Biochemist: Two sequences come first. The target is the Tsr0549 protein from Thermosynechococcus, and the stretch shown may be only one domain of it.
Target: MSIQLSKRRECGGTWVVDVDLGRSPTAEELATLAQRYGGRCRQFQQLVWLDLPSGRITASLRLSRLTMRLGDKTLEAAIIADLQQLAEGAVVTCGMDV
The binder is an antibody Fv, a VH paired with a VL, each numbered sequentially from its own first residue.
Starting VH and VL: VH: QVQLQESGPGLVKPSETLSLTCTVSGGSVSNDFKFNGWIRQPPGKGLEWIGSIVAGDILLYNPSLKSRVTISVDTSKNQFSLKMNSMTAADTAVYYCARLAITFLDDSSDDPTLPFDYWGQGTLVTVSS VL: QSALTQPPSVSGAPGQRVAISCTGSSANPGAFTSFHWYQQLPRTAPKLLIYGKDKRASGVPDRFSGSQSGTSASLVITGLQPEDEADYFCQSYDNSIDSFVFGTGTKVTVL

This is the structural model for those sequences.
């Protein structure tokens, strides 16, 4: 299943990318994604914020859509590719096998 | 610009159910990770959070009121609503709808910051025979 | 209780400084998220003044400032003006009860 992308402008002029995964992500998947890009997750209830070096991703453990507010197009493209693999059932992080 | 407006009856009989609606303009009730919620203030007293709806479907309730409170959303009208059962005179208050903005401090040790940045004008609800 | 406690009232003459304390009932680290402050003029809705401990909301004069240390916070008004006469509330999220909580409120009187 391919992810769905859309771009919109928020009030105040900021551009955002919405990504629909076709399913809700798990907290583990989001933590793995954040760690891969040198960031961290913060959580309040079912909402998860991925703080990354050049921006933020906002996600939910109950919604299939997440929102990317990133100022780095190379990082954005890399994360979109990881999200596509995650939506297809691929593991986002695989370098820490035991 | 986000605006919030309460509507509903100003008088409720004891033991009956309060029903209020908040109409949102300049933003969506269902998206953008915003907490739309209800706060009340008895005359001459402080503020009490009742409950909130997040992202159109995640519900948070004040634990002391949870058994009496239902919050719902109507995305087609861009509205969210409060129902509160078993009203008594102690529930007489001004009822506000408000939007909670989620922000973060740069300090890596901090939880999210959660202020109510937009408020409706409020509607007085009196519980009287 | 998990309430945020404020003095019931403070007063000052025009041009003076007043400070309003907001003290959490728990001193445990992480018991409360960051603190926010609201001004409520008579018969109006609360208006956000200070969020995230010390950040002023849009349009708020720089004579309003906030600070936080642990589970206690302070709102300071310098150069007190007659239009500052209002009720002031702090607010946070109480992690021990999973609830948004408001302070008991402080009436500021301008003499």
């Amino acid at each position: 299943m391919s992810i769905q992308l859309s771009k919109r402008r928020e009030c105040g002029g900021t551009w955002v990318v919405d990504v629909d995964l076709g399913r809700s992500p798990t907290a583990e998947e989001l933590a793995t994604l954040a760690q891969r890009y040198g960031g961290r997750c913060r959580q309040f209830q079912q909402l998860v914020w991925l703080d990354l070096p050049s921006g933020r991703i906002t996600a939910s453990l109950r919604l299939s859509r997440l929102t990317m507010r990133l100022g780095d197009k190379t990082l954005e493209a890399a994360i979109i590719a990881d999200l596509q693999q995650l939506a297809e059932g691929a593991v986002v992080t695989c370098g820490m096998d035991v | 610009q986000v605006q919030l407006q309460e509507s509903g009856p100003g008088l409720v009989k004891p033991s009956e159910t309060l029903s209020l609606t908040c109409t949102v303009s300049g933003g969506s009730v269902s998206n953008d990770f915003k907490f739309n919620g209800w706060i009340r203030q008895p005359p001459g007293k402080g503020l009490e959070w009742i409950g909130s709806i997040v992202a159109g479907d995640i519900l948070l309730y004040n634990p002391s009121l949870k058994s009496r409170v239902t919050i719902s959303v109507d995305t087609s009208k861009n509205q969210f609503s409060l129902k509160m059962n078993s009203m008594t005179a102690a529930d007489t208050a001004v009822y506000y709808c408000a939007r909670l903005a989620i922000t973060f401090l740069d300090d890596s040790s901090d939880d999210p910051t959660l202020p109510f940045d937009y408020w409706g004008q409020g509607t007085l609800v009196t519980v009287s025979s | 209780q998990s309430a945020l406690t404020q003095p019931p009232s403070v007063s000052g003459a025009p041009g003076q400084r007043v400070a309003i304390s907001c003290t959490g009932s728990s001193a445990n680290p992480g018991a409360f998220t960051s603190f926010h402050w609201y001004q409520q003029l008579p018969r109006t809705a609360p208006k956000l003044l200070i969020y995230g401990k010390d950040k002023r909301a849009s349009g708020v004069p720089d004579r309003f400032s906030g600070s936080q240390s642990g589970t206690s916070a302070s709102l300071v008004i310098t150069g007190l003006q007659p239009e500052d006469e209002a009720d002031y509330f702090c607010q946070s999220y109480d992690n021990s009860i999973d609830s948004f909580v408001f302070g008991t409120g402080t009436k500021v009187t301008v003499l």
What does the site look like?

Structural biologist: It is mostly strand surface on the target. Phe44, Leu47 and Trp49 offer greasy and aromatic contact, Thr58 and Ala59 lie in another strand stretch, and arginines 40, 42, 56, 65 and 69 bring positive charge. In the starting model, VH Phe33, Phe35 and Ile58 cover Leu47, while VH Pro112 and Leu114 join VL Tyr93 and Phe100 around Phe44. VH Asp32 pairs with target Arg8. All of this is computed: a structure prediction model's interface score, not an assay, sorts each variant as stronger, weaker or level.

Biochemist: Start with VH N31I in CDR-H1, a polar side chain becoming a greasy one. What does Asn31 touch?

Structural biologist: Nothing on the target with any consistency. Predicted binding is essentially unchanged, so the parent sequence stands. Ile31 finds no lasting partner either, though neighboring VH Asp32 now rests against target Arg69. A position with so little contact probably has little to lose.

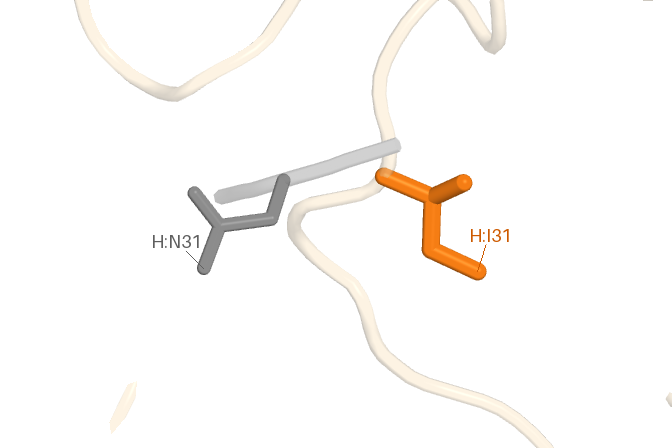
VH N31I, with the old side chain gray and the new one orange (target residues are blue in these close-ups); no target residue is close enough to be drawn. Dashes in these pictures mark polar contacts in a single prediction; the text counts only contacts that most of the models share.

Biochemist: Next, VH L114W in CDR-H3. Leu114 sits against target Phe44. Does a larger aromatic do as well?

Structural biologist: Predicted binding is weaker, and Leu114 stays. The model doesn't place the variant reliably, so there are no new contacts to read. Tryptophan's bulk may be too much beside Phe44, but that is only an inference.

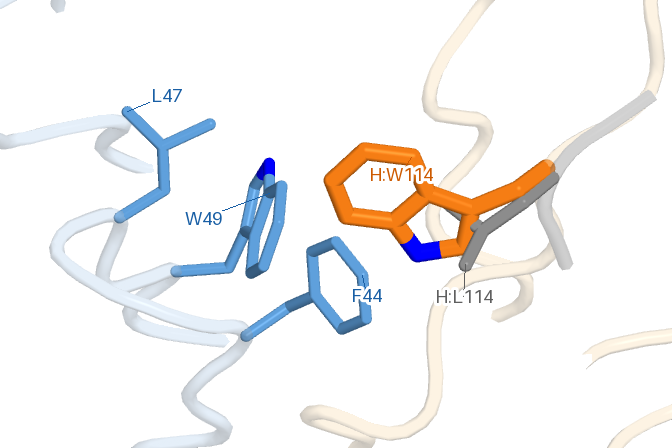
VH L114W laid onto the earlier pose, with target Phe44, Leu47 and Trp49.

Biochemist: Now three VH swaps together: D32N, F35L and I58V. Asp32 has its salt bridge to Arg8, Phe35 covers Leu47, and Ile58 covers Gln46 and Leu47.

Structural biologist: Predicted binding is level with the parent sequence, which is kept. Asn32 trades the charge pair for a side-chain hydrogen bond to the backbone of target Arg65. Leu35 only grazes Leu47, and Val58 touches Gln46 and Arg62. Gains and losses may offset one another, but the trio can't be separated.

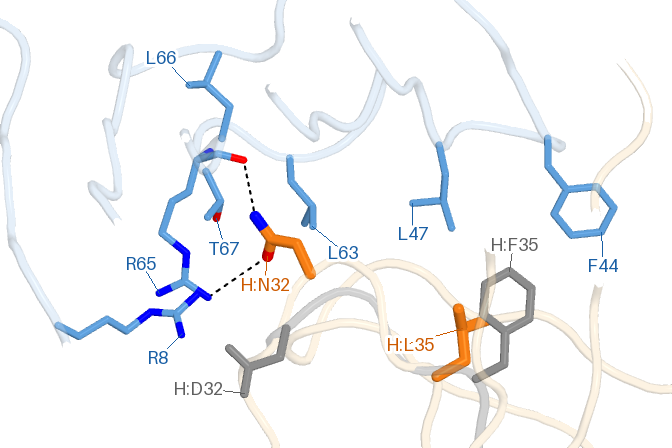
VH D32N and F35L, with target Arg8, Phe44, Leu47, Leu63, Arg65, Leu66 and Thr67.

Biochemist: What about VH F104I, again in CDR-H3? Phe104 lies against target Arg42 and Trp49.

Structural biologist: This variant has weaker predicted binding, so Phe104 remains. Its pose is too uncertain to interpret. The likely cost is the aromatic ring, which suits both an arginine and a tryptophan; isoleucine has none.

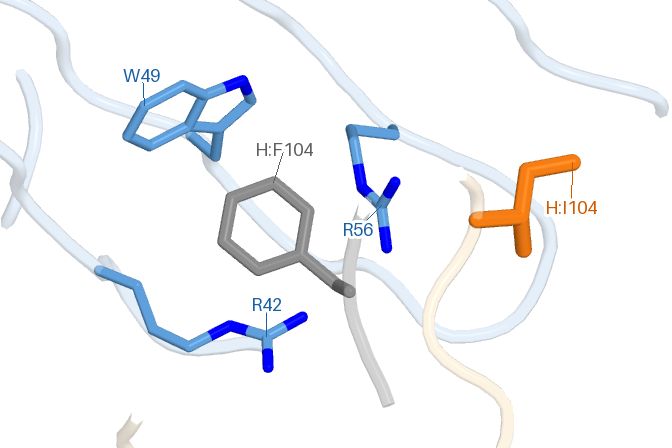
VH F104I laid onto the earlier pose, with target Arg42, Trp49 and Arg56.

Biochemist: Then VH D57T in CDR-H2, which removes a negative charge. Asp57 makes only slight contact with target Leu63.

Structural biologist: No real change in predicted binding, and the parent sequence carries on. The model is unsure where to put this variant, so the contacts explain nothing here.

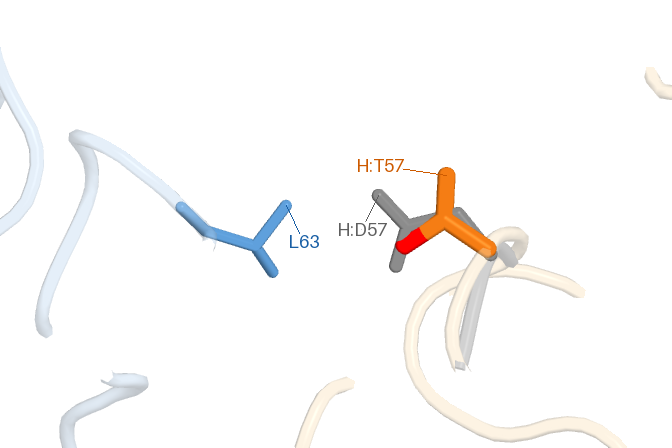
VH D57T laid onto the earlier pose, with target Leu63.

Biochemist: And D57N at the same position, closer in shape to aspartate but also uncharged?

Structural biologist: Predicted binding again holds level, and Asp57 stays. Asn57 has no stable target contact. Elsewhere, VH Asp107 forms a salt bridge with target Arg42. With two neutral replacements tolerated, the charge at 57 appears to matter little in this starting context.

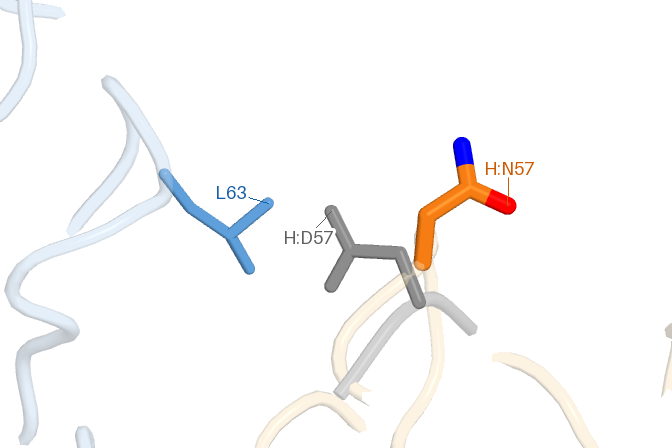
VH D57N, with target Leu63.

Biochemist: Another VH trio: F33Y, F35L and I102V. Phe33 covers Leu47, Thr58 and Ala59, Phe35 covers Leu47, and Ile102 sits on Trp49.

Structural biologist: Predicted binding is about the same, so none of the three is adopted. Tyr33 settles on nothing in particular, Leu35 has only a light touch on Leu47, and Val102 keeps Trp49. The surviving Trp49 contact may help offset the looser ones.

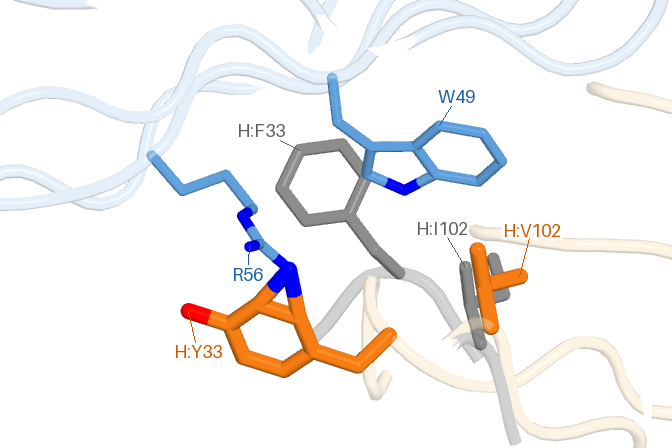
VH F33Y and I102V, with target Trp49 and Arg56.

Biochemist: Suppose F33Y is made alone, starting from Phe33 on Leu47, Thr58 and Ala59?

Structural biologist: Predicted binding is stronger, and Tyr33 joins the parent sequence. It leaves those three residues and lies against target Trp49 and Arg56 instead. A ring with a polar hydroxyl plausibly suits that mixed aromatic and charged patch. In the trio, the same tyrosine lacked these contacts, so its benefit seems to depend on its surroundings.

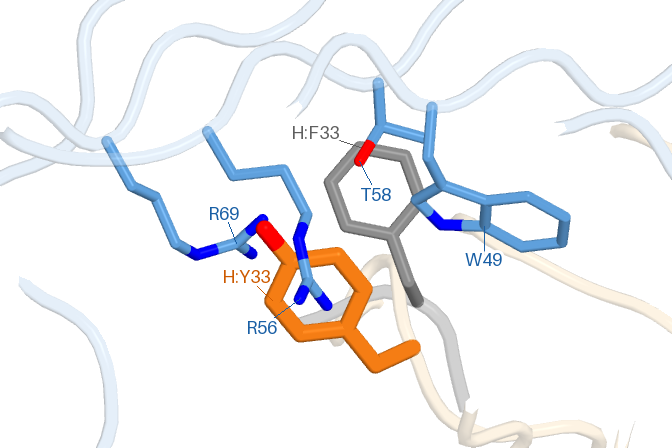
VH F33Y, with target Trp49, Arg56, Thr58 and Arg69.

Biochemist: With Tyr33 in place, take VH G27K and S109Y together. Gly27 brushes target Cys11, and Ser109 brushes Arg42.

Structural biologist: Predicted binding is much weaker, and both swaps are dropped. No trustworthy pose emerges. Two small residues become large ones, and Lys27 adds positive charge to a side of the complex already facing many arginines. Either could contribute; the pair doesn't say which.

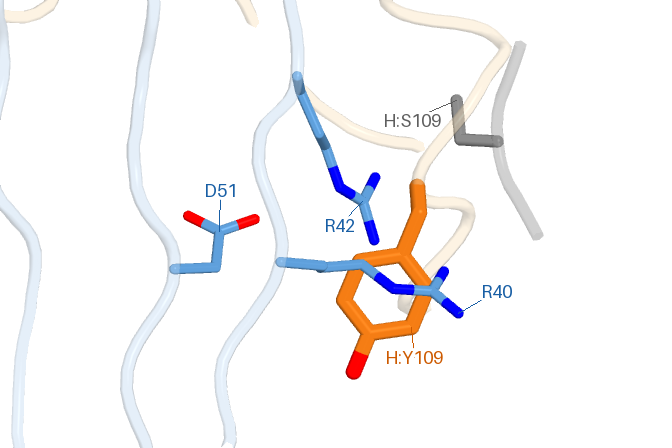
VH S109Y laid onto the earlier pose, with target Arg40, Arg42 and Asp51.

Biochemist: Now VH N31D, I58V and I102V. Asn31 lightly meets target Glu10, Ile58 covers Gln46, Leu47 and Leu63, and Ile102 covers Phe44 and Trp49.

Structural biologist: Predicted binding doesn't move appreciably, and the parent sequence stays as it is. Asp31 has no regular partner, Val58 keeps only Gln46, and Val102 keeps only Trp49. Valine is smaller than isoleucine, which fits the reduced contact, yet the overall prediction absorbs it.

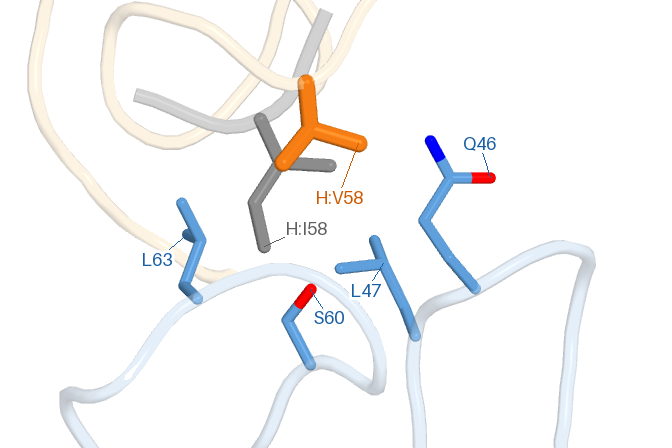
VH I58V, with target Gln46, Leu47, Ser60 and Leu63.

Biochemist: Next come VH V54H and G56L with VL D98E. Val54 sits on Leu47, Gly56 has no steady contact, and VL Asp98 hydrogen-bonds to Gln45.

Structural biologist: Predicted binding is stronger, and all three are carried forward. His54 keeps Leu47, while Leu56 covers target Thr58, Ala59 and Leu66. VL Glu98 just grazes Gln45. VH Asp32 also gains a salt bridge to Arg56 and a backbone hydrogen bond to Trp49, while Ile58 loses Leu63. Leu56's new greasy contact is a plausible contributor, but the swaps came together.

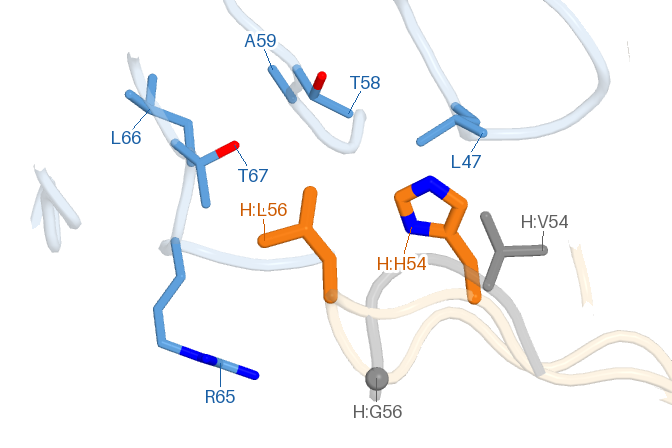
VH G56L and V54H, with target Leu47, Thr58, Ala59, Arg65, Leu66 and Thr67.

Biochemist: From that parent sequence, consider VH Y33P and D107G with VL F100V. Tyr33 covers Trp49 and Arg56 and hydrogen-bonds to Asp51. Asp107 makes backbone hydrogen bonds to Arg40 and Arg42, and VL Phe100 covers Phe44.

Structural biologist: Predicted binding is weaker, so all three are set aside. Pro33 still covers Trp49 and Arg56 but loses the bond to Asp51. Gly107 and VL Val100 hold nothing steadily, and VH Asp32 gives up several contacts. Losing polar and aromatic contacts together fits the result, without singling out one swap.

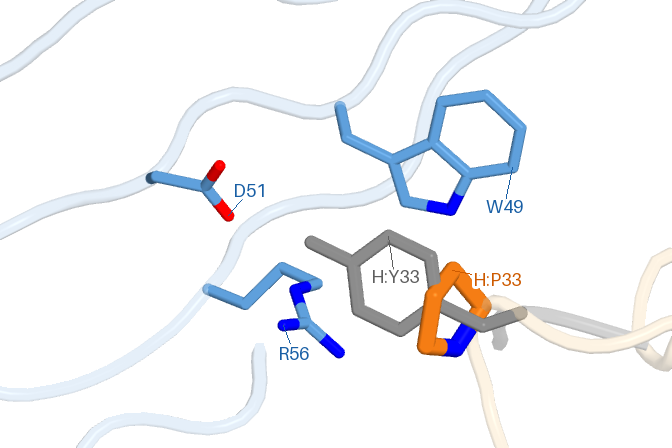
VH Y33P, with target Trp49, Asp51 and Arg56.

Biochemist: How about VH F35L with L60F? Phe35 covers Phe44 and Leu47; Leu60 covers Phe44 and Gln45.

Structural biologist: This pair has stronger predicted binding and enters the parent sequence. Leu35 touches Phe44 and Leu47 only lightly, while Phe60 keeps its old partners and adds Leu47. Ile58 regains Leu63, though Leu56 loses Leu66 and Asp107 loses its backbone bond to Arg42. The larger ring at 60 may make up for the smaller side chain at 35.

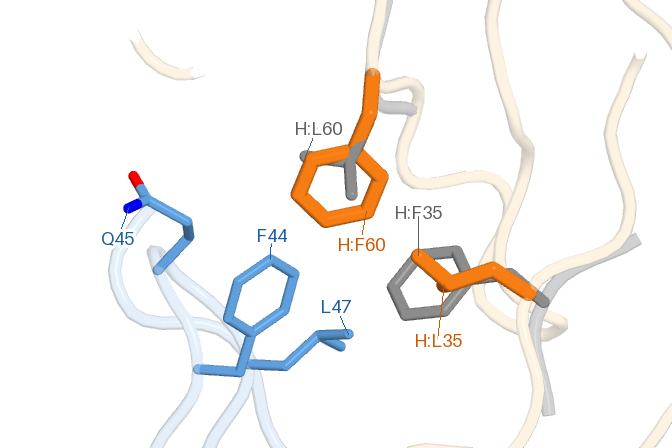
VH L60F and F35L, with target Phe44, Gln45 and Leu47.

Biochemist: Then VH D32W and S108Y with VL E98Y. Asp32 now has salt bridges to Arg56 and Arg69, plus contacts with Trp49 and Thr58. Ser108 brushes Arg40, and VL Glu98 brushes Gln45.

Structural biologist: Predicted binding falls sharply, and the parent sequence is retained. Trp32 lies on Thr67 and Arg69, Tyr108 finds no steady partner, and VL Tyr98 sits more fully on Gln45. Losing a negative charge between two arginines is a likely part of the damage, though three swaps are mixed here.

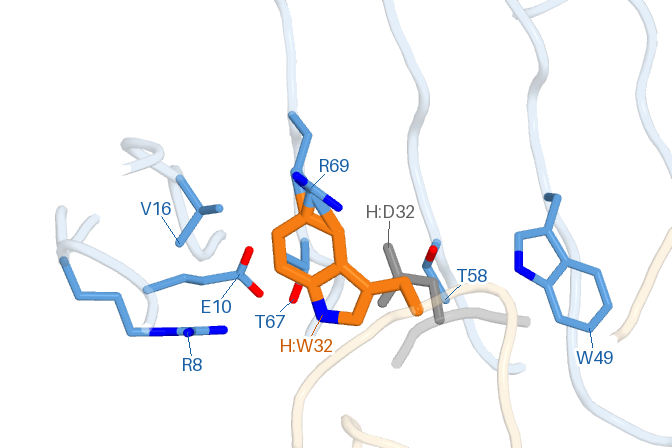
VH D32W, with target Arg8, Glu10, Val16, Trp49, Thr58, Thr67 and Arg69.

Biochemist: Three in CDR-H3: S108G, D110G and L114F. Ser108 brushes Arg40, Asp110 has a salt bridge to Arg40, and Leu114 covers Phe44.

Structural biologist: Predicted binding is weaker; nothing is carried over. Phe114 still covers Phe44, but Gly108 makes no steady contact and Gly110 only skims Arg40 and Arg42. Asp107 also loses its links to those arginines. Reduced charge pairing is a reasonable suspect, not an isolated cause.

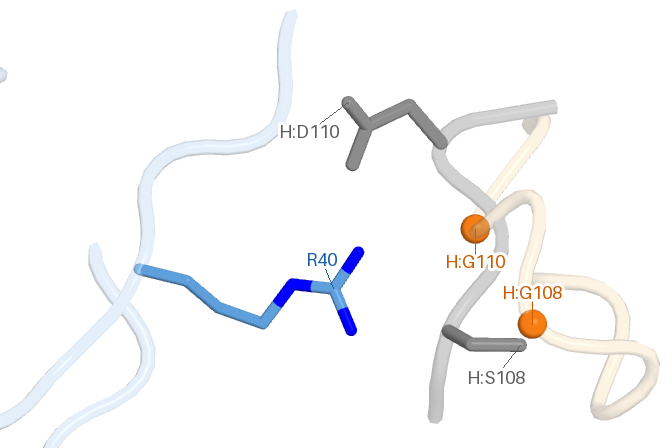
VH D110G and S108G, with target Arg40.

Biochemist: And VH I58V, T103S and L105G? Ile58 covers Gln46, Leu47 and Leu63, while Thr103 and Leu105 have no steady target contact.

Structural biologist: Predicted binding is stronger, and all three swaps are kept. Val58 holds the same three residues, Ser103 remains without a partner, and Gly105 makes a backbone hydrogen bond to Arg42. Asp57 gains a salt bridge to Arg65, and Leu56 regains Leu66. Asp107 and Asp110 lose their salt bridges to Arg42 and Arg40, so the new contacts may outweigh those. The credit can't be divided.

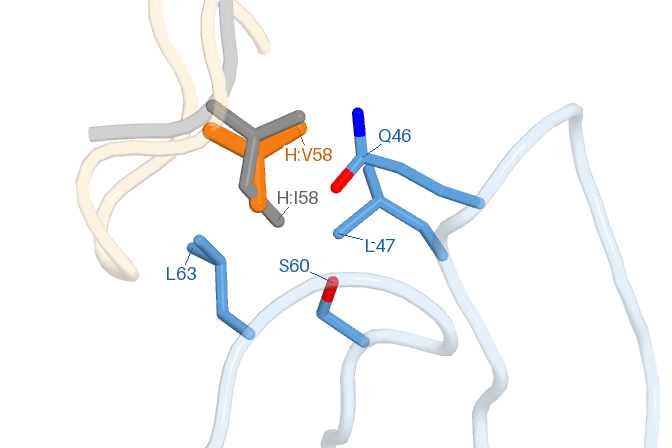
VH I58V, with target Gln46, Leu47, Ser60 and Leu63.

Biochemist: So which sequence is the overall best?

Structural biologist: The last variant, whose predicted binding is far stronger than the starting design's. It carries VH F33Y, F35L, V54H, G56L, I58V, L60F, T103S and L105G, with VL D98E.
Final VH and VL: VH: QVQLQESGPGLVKPSETLSLTCTVSGGSVSNDYKLNGWIRQPPGKGLEWIGSIHALDVLFYNPSLKSRVTISVDTSKNQFSLKMNSMTAADTAVYYCARLAISFGDDSSDDPTLPFDYWGQGTLVTVSS VL: QSALTQPPSVSGAPGQRVAISCTGSSANPGAFTSFHWYQQLPRTAPKLLIYGKDKRASGVPDRFSGSQSGTSASLVITGLQPEDEADYFCQSYDNSIESFVFGTGTKVTVL

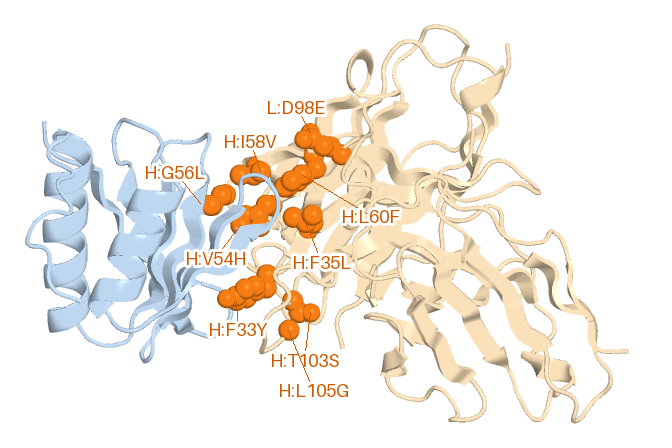
The whole final complex, with the target pale blue, the binder pale orange and the side chains that differ from the start as orange spheres.

Biochemist: What does this target want from a binder?

Structural biologist: The predictions favor three things. First, greasy and aromatic cover for the strand surface: VH Phe60 over Phe44 and Leu47, Leu56 over Thr58, Ala59 and Leu66, and Phe104 against Arg42 and Trp49. Leu114 is best left alone, since tryptophan there weakens the prediction and phenylalanine appears only in a weaker trio. Valine is acceptable at 58, and at 102 in the mixtures tried.

Second, VH Tyr33 for Trp49, Arg56 and Asp51, the clearest single gain.

Third, negative charge near the arginines, especially VH Asp32 beside Arg56 and Arg69. Asparagine there is tolerated in an early mixture, before those pairings form, while tryptophan appears in a much weaker one. Asp57 pairs with Arg65 only in the final context. Asp107 and Asp110 are less certain, because the best design loses their salt bridges.

What to avoid, tentatively, is bulk at VH 109 or added positive charge at VH 27, which were tested only together. VH 31 seems permissive. Whether any of these designs truly binds remains unknown.